The binder covers a largely helical surface on a UrcA family protein from a Deltaproteobacteria bacterium, where nonpolar side chains lie among charged ones, next to a short loop. It is a 124-residue nanobody, and both chains are numbered sequentially, not by an antibody scheme.

Target: MLRTGSRLIVIGLGLGLAVGACKRDPAAAPPCGAVGSKLLVIARNNLDGGKAQHDDTTRRAVLAQLPAMRDALVHACEDTRWSEGVRRCMVAAVDHSAFEACRAQLTDAQRQALERRGSGSR

Starting binder: QVQLQESGGGLEQAGDSLRLSCAASGLTDSTGDMGWFRQAPGKEREFVAYIMSFLGPTYYTNSVKGRFTISRDNAKNTVYLQMNSLKPEDTAVYYCARKEKPTFGFGVSDMDYWGQGTQVTVSS

Computed backbone of the complex, before any changes:
Amino acid sequence: MLRTGSRLIVIGLGLGLAVGACKRDPAAAPPCGAVGSKLLVIARNNLDGGKAQHDDTTRRAVLAQLPAMRDALVHACEDTRWSEGVRRCMVAAVDHSAFEACRAQLTDAQRQALERRGSGSR
Amino acid sequence: QVQLQESGGGLEQAGDSLRLSCAASGLTDSTGDMGWFRQAPGKEREFVAYIMSFLGPTYYTNSVKGRFTISRDNAKNTVYLQMNSLKPEDTAVYYCARKEKPTFGFGVSDMDYWGQGTQVTVSS
């Protein structure tokens, strides 16, 4: 019983932390703040990985804008009351393409409000 | 297959204005995920202006801030570059470019599709 011997000992230590940290209520709608946090994770992963390194100047420009982009996203989500379906879609996204595709679940009015908040010239 | 076609280039005098257009054809589901780049004789291609499809922020290289404006018309799958207060230093071939997938990078190496370019020449 190879599984029984090894897993019992290792699982014992990680059990308390893993159960507590991994237990979530997937039915509870993630807050808009969690959507903003997910944007930051996806953006940093994209800029640090992927193609043979992004141009340093444009990478720095995007990194500098990320806090404003997160805030615009969170405020649009709150102000136009995004559905739990949209918020779950975005929090579950594994990359930017999946994250952006969740935008299709927004109403036209919600998409327009999001674009107005995000479209500032800098 | 995605195709990009620039138009609107020409010979201008310093201080003039010019508007470039980039029409996208082929399969495209995302809007406004395009940028403008330029290449002067003997120089490397450089970023000029970019508009992100998500959230819609715009970015400009420092030398064109306040003079150039990128915009889009999603109904026509077209992006524009309004170039005001032209300078001789703006003389270049201007290219539009697009990424295959939405990402956050907008450098030359991040672009997957390129137009053929349109010449802009600005005389003193």

All structures and outcomes here are computed predictions, and real binding may differ. Each variant is made from the incumbent, the best design so far, and its swaps carry forward only where stated.

## Y59->F

Binder Y59, in CDR2, rests against target A61, V62 and Q65. The variant's affinity is estimated to be close to the incumbent's. The pose shifts, and F59 meets target V62, Q65, L66 and M69, while hydrogen bonds are both gained and lost elsewhere. The hydroxyl appears dispensable.

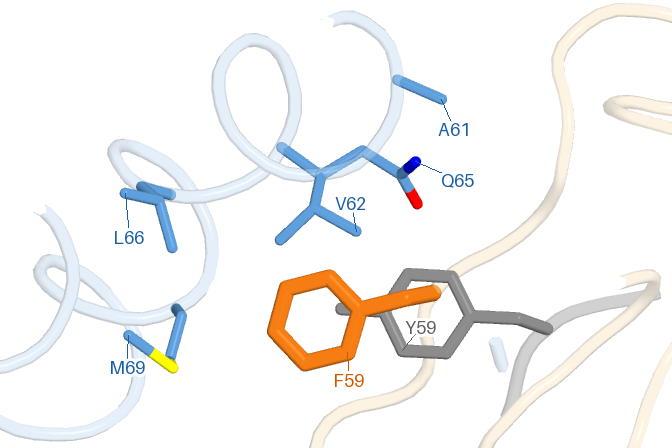
Y59->F, with the old side chain gray, the new one orange, and target A61, V62, Q65, L66 and M69 blue. Only one of the repeated predictions is pictured each time, with dashes for its possible hydrogen bonds; the text follows the consensus of the predictions, so the two can differ.

## Y59->S

Serine replaces the same ring over target A61, V62 and Q65. The predicted verdict is destabilizing for binding. No reliable pose emerges, but since phenylalanine is tolerated, the missing ring is the likely cause.

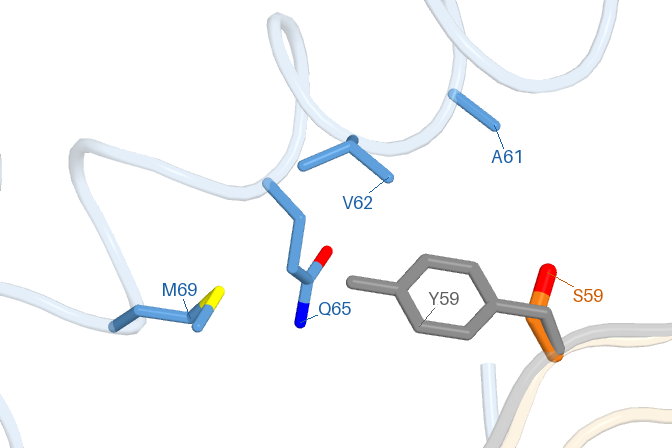
Y59->S, overlaid on the incumbent's pose beside target A61, V62, Q65 and M69.

## G56->E, S109->Y and D110->S

Binder G56 in CDR2 grazes target G118 and S119. In CDR3, S109 brushes target Q53 and D110 hydrogen-bonds to target H54. Set against the incumbent, the variant is modelled as a far weaker binder. Its placement is uncertain, and either added bulk or a lost hydrogen bond could be responsible.

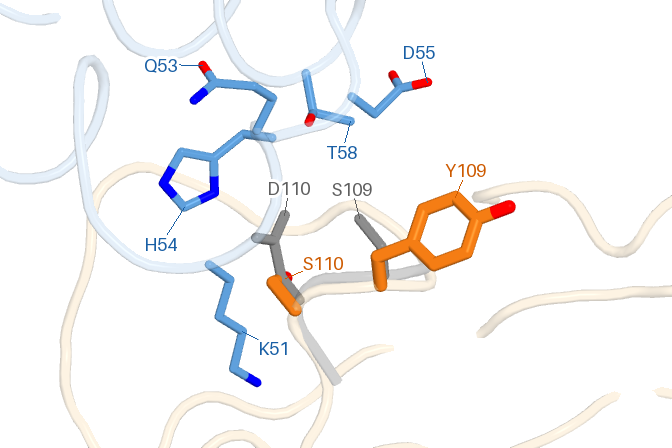
D110->S and S109->Y, overlaid on the incumbent's pose near target Q53, H54 and D55.

## L55->E and G56->S

Binder L55 in CDR2 nestles against target M69, L73 and L114 and shares a backbone hydrogen bond with S119, which binder G56 skims. In the prediction, the change seems to hurt badly. No dependable pose results. Burying a carboxylate among nonpolar residues is probably costly, though G56->S may contribute.

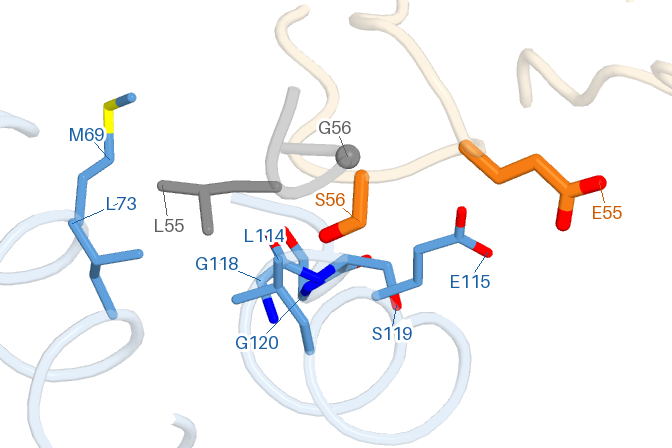
L55->E and G56->S, overlaid on the incumbent's pose near target M69, L73, L114 and S119.

## P102->Q, T103->N and S109->P

In CDR3, P102 lies against target H96, S97 and E100, T103 lightly touches target N46 and H96, and S109 brushes target Q53. These swaps are expected to make the nanobody bind worse. The pose is unresolved. Removing one proline and adding another may reshape the loop.

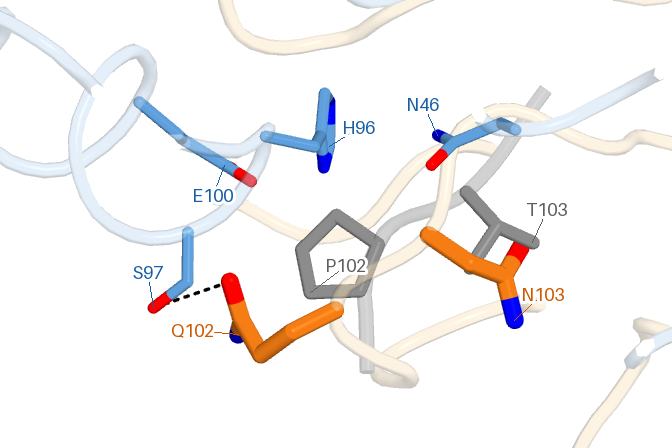
P102->Q and T103->N beside target N46, H96, S97 and E100.

## F54->L and G105->N

Binder F54 in CDR2 sits among target M90, H96, F99, E100 and R103, while G105 in CDR3 grazes target N46, L47 and H54. The computed binding call is a large loss, with no trustworthy pose. Leucine may fill the ring's space poorly, but the two swaps cannot be separated here.

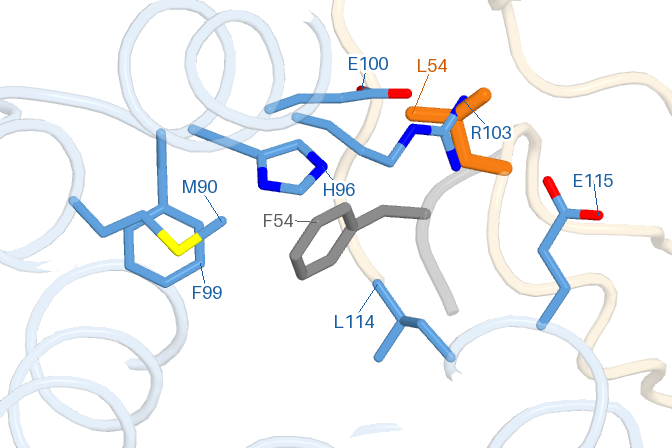
F54->L, overlaid on the incumbent's pose among target M90, H96, F99, E100 and R103.

## S53->D

Binder S53 in CDR2 makes a backbone hydrogen bond to target R103. The variant's affinity is estimated to be higher than the incumbent's, and D53 carries forward. The aspartate forms a salt bridge with R103, which presumably outweighs repulsion from nearby target E100. Binder F54 also picks up target L39 and M69.

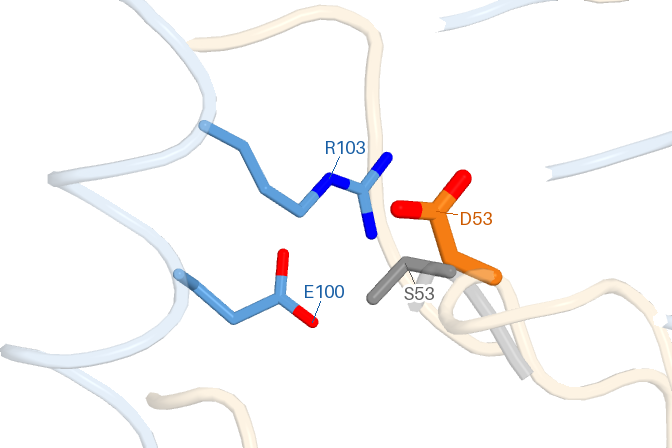
S53->D beside target E100 and R103.

## D53->S and F54->L

Binder D53 pairs with target R103, and F54 now contacts target L39, M69, H96, F99, E100 and R103. The predicted verdict is strongly destabilizing, and the binder cannot be placed reliably. Since the starting design docks with S53, leucine at 54 is probably the larger problem.

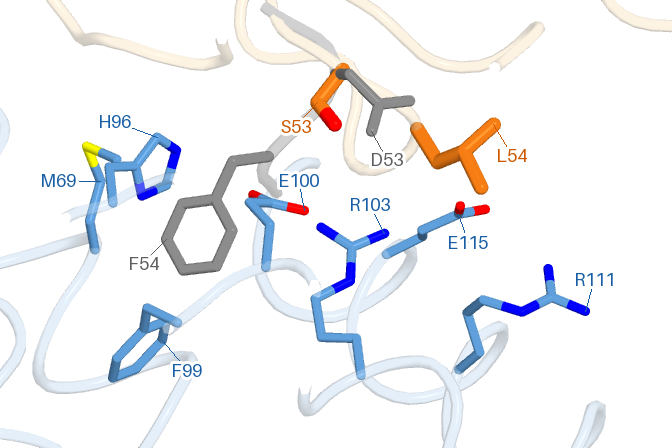
F54->L and D53->S, overlaid on the incumbent's pose near target H96, F99, E100 and R103.

## T31->R, K99->Q and G107->R

Binder T31 in CDR1 and K99 in CDR3 have no consistent target contact, while G107 in CDR3 skims target D55 and T58. Against the incumbent, this variant is a weaker predicted binder. R31 forms a salt bridge with target E100, R107 hydrogen-bonds to the backbone of target K51, and Q99 stays unengaged. Losses elsewhere may outweigh these gains: binder F47 leaves target T58, and binder F104 loses target M69 and its hydrogen bond to N46.

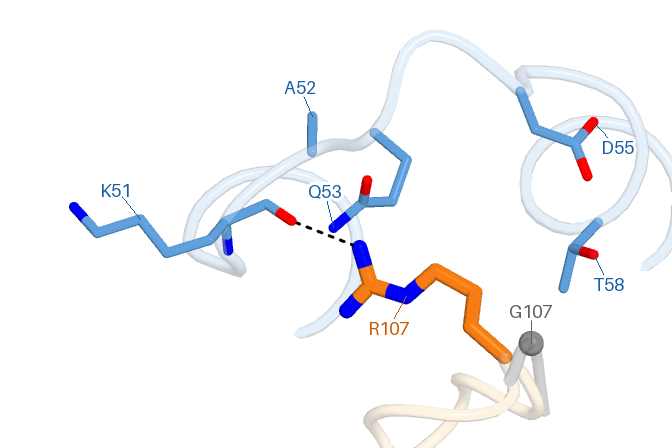
G107->R beside target K51, A52, Q53, D55 and T58.

## F54->V and G56->H

Binder F54 fills the site around target H96, F99 and R103, and G56 grazes target S119. The change seems to hurt predicted binding greatly, leaving no credible pose. Valine is likely too short to replace the ring, and histidine may add crowding.

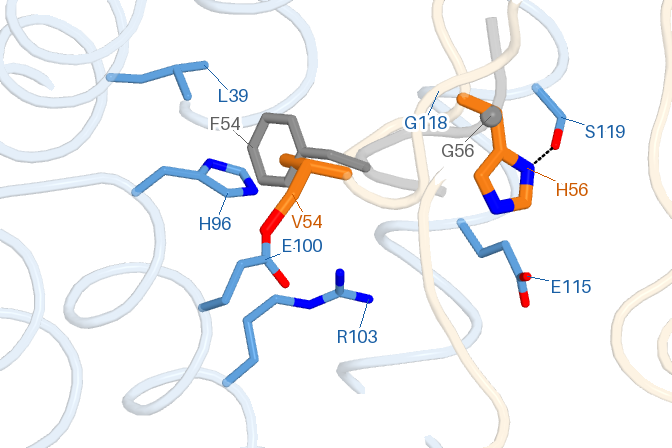
F54->V and G56->H near target H96, E100, R103, G118 and S119.

## G107->R

Binder G107, in light contact with target D55 and T58, is swapped alone. Arginine is expected to make the nanobody bind far worse. With the pose uncertain, contacts offer no explanation, though the loop may depend on glycine's size or flexibility in this background.

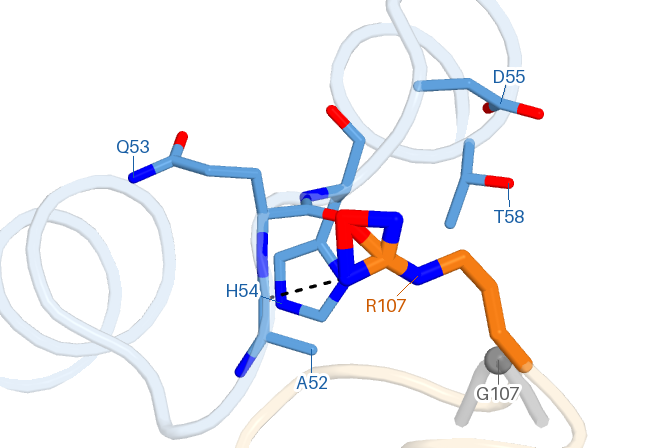
G107->R beside target A52, Q53, H54, D55 and T58.

## T31->R, T58->R and G107->R

Binder T31 has no regular partner, the binder's T58 in CDR2 brushes target R122, and G107 skims the target's D55 and T58. The computed call is a large loss, again without a settled pose. Binder R58 could repel target R122, but G107->R alone already does comparable harm.

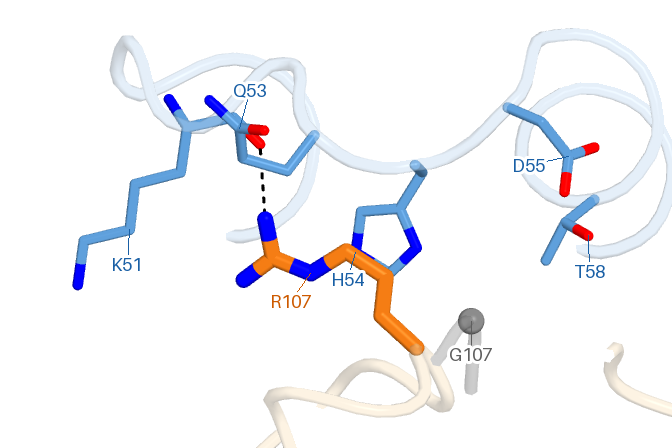
G107->R near target K51, Q53, H54, D55 and T58.

## F104->M

Binder F104 in CDR3 contacts target L39, A43, N46, L47, V62, M69 and H96, and its backbone hydrogen-bonds to N46. The variant's affinity is estimated to be far lower than the incumbent's. No reliable pose remains. Flexible methionine probably cannot span this hollow as a broad, rigid ring does.

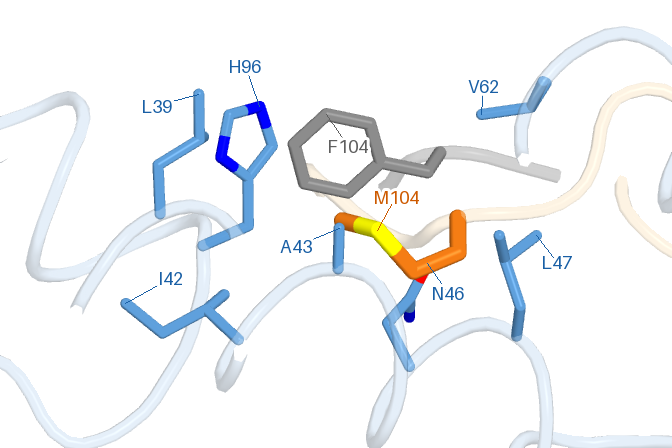
F104->M, overlaid on the incumbent's pose among target L39, A43, N46, L47, V62 and H96.

## F54->W and T103->Y

Binder F54 occupies its site by target H96 and F99, and T103 leans on target N46. The modelled verdict is strongly destabilizing, with the placement in doubt. Both replacements are larger, so either could overfill its space.

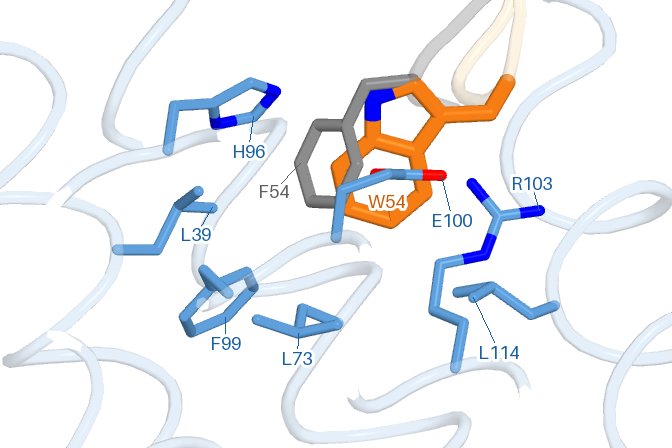
F54->W among target L39, L73, H96, F99, E100, R103 and L114.

## G107->I

Isoleucine replaces the binder glycine that skims target D55 and T58. Compared with the incumbent, the variant is predicted to be a far weaker binder. It yields no firm pose. As with arginine alone, a bulky side chain seems hard to accommodate in this background.

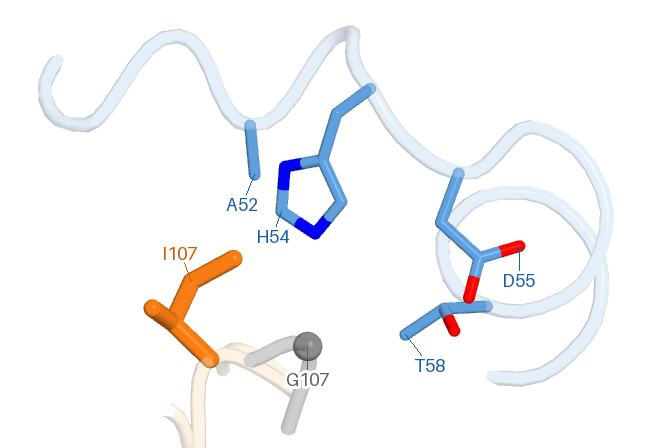
G107->I beside target A52, H54, D55 and T58.

## T31->R, L55->M and G107->R

Binder T31 lacks a steady contact, and G107 grazes target D55 and T58. Binder L55 touches target M69, L114 and G118 and bonds to the S119 backbone. The change seems to help predicted binding, and all three swaps carry forward.

M55 keeps leucine's contacts and adds target A72 and L73. R31 forms a salt bridge with target E115, though close to the like-charged R103, and R107 hydrogen-bonds to the backbone of target K51. Binder F54 loses target L39. Methionine's longer reach may allow a fit that accommodates R107, which is harmful alone, but no variant isolates L55->M.

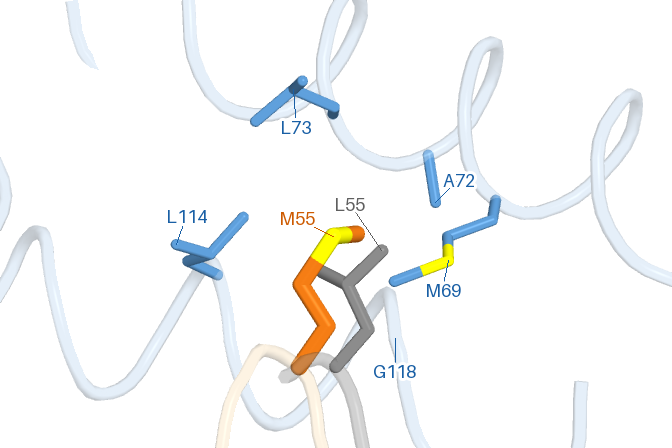
L55->M among target M69, A72, L73, L114 and G118.

## P57->G and V108->P

Binder P57 in CDR2 rests on target M69, and V108 in CDR3 has no lasting target contact. The swaps are expected to make the nanobody bind far better, and both are kept.

G57 only brushes target M69 and G118, and P108 remains unengaged, so their own contacts do not explain the gain. Elsewhere, binder Y59 trades target A61 for M69, F54 gains target M90, and D53 adds a backbone hydrogen bond to target R103. Binder R31 loses its salt bridge, and P102 leaves target E100. A freer CDR2 or a stiffer CDR3 may seat the loops better.

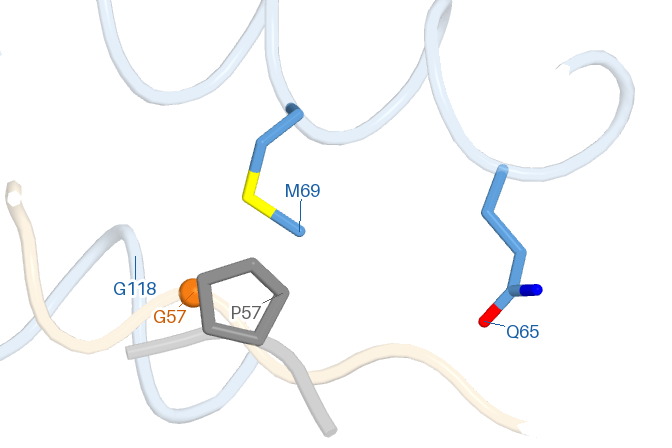
P57->G beside target Q65, M69 and G118.

## The resulting design

The overall best design carries T31->R, S53->D, L55->M, P57->G, G107->R and V108->P. It is predicted to bind far better than the start, with a confidently modelled interface.

Final binder: QVQLQESGGGLEQAGDSLRLSCAASGLTDSRGDMGWFRQAPGKEREFVAYIMDFMGGTYYTNSVKGRFTISRDNAKNTVYLQMNSLKPEDTAVYYCARKEKPTFGFRPSDMDYWGQGTQVTVSS

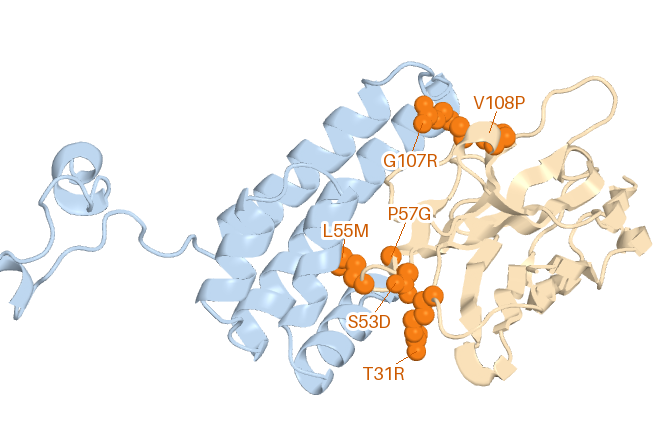
The final complex, with the target pale blue, the binder pale orange, and side chains that differ from the start as orange spheres.

## What the target wants

The predictions favor two phenylalanine anchors: binder F54 against target M90, H96 and F99, and binder F104 against target A43, L47 and V62. They also favor aspartate at binder position 53 to pair with target R103, a long nonpolar side chain at 55 for target L73 and L114, and an aromatic ring at 59 over target V62 and Q65. Binder F47, P102 and F106 add supporting contacts.

Some choices are supported only in combination: binder G57 with P108, and R107 with R31 and M55. In the final model, R107 lies against target A52 and H54.

The predictions argue against replacing either anchor, shrinking binder position 59 to serine, or enlarging 107 on its own. Acid at 55 and substitutions at 56 also look unfavorable, although they appear only alongside other swaps.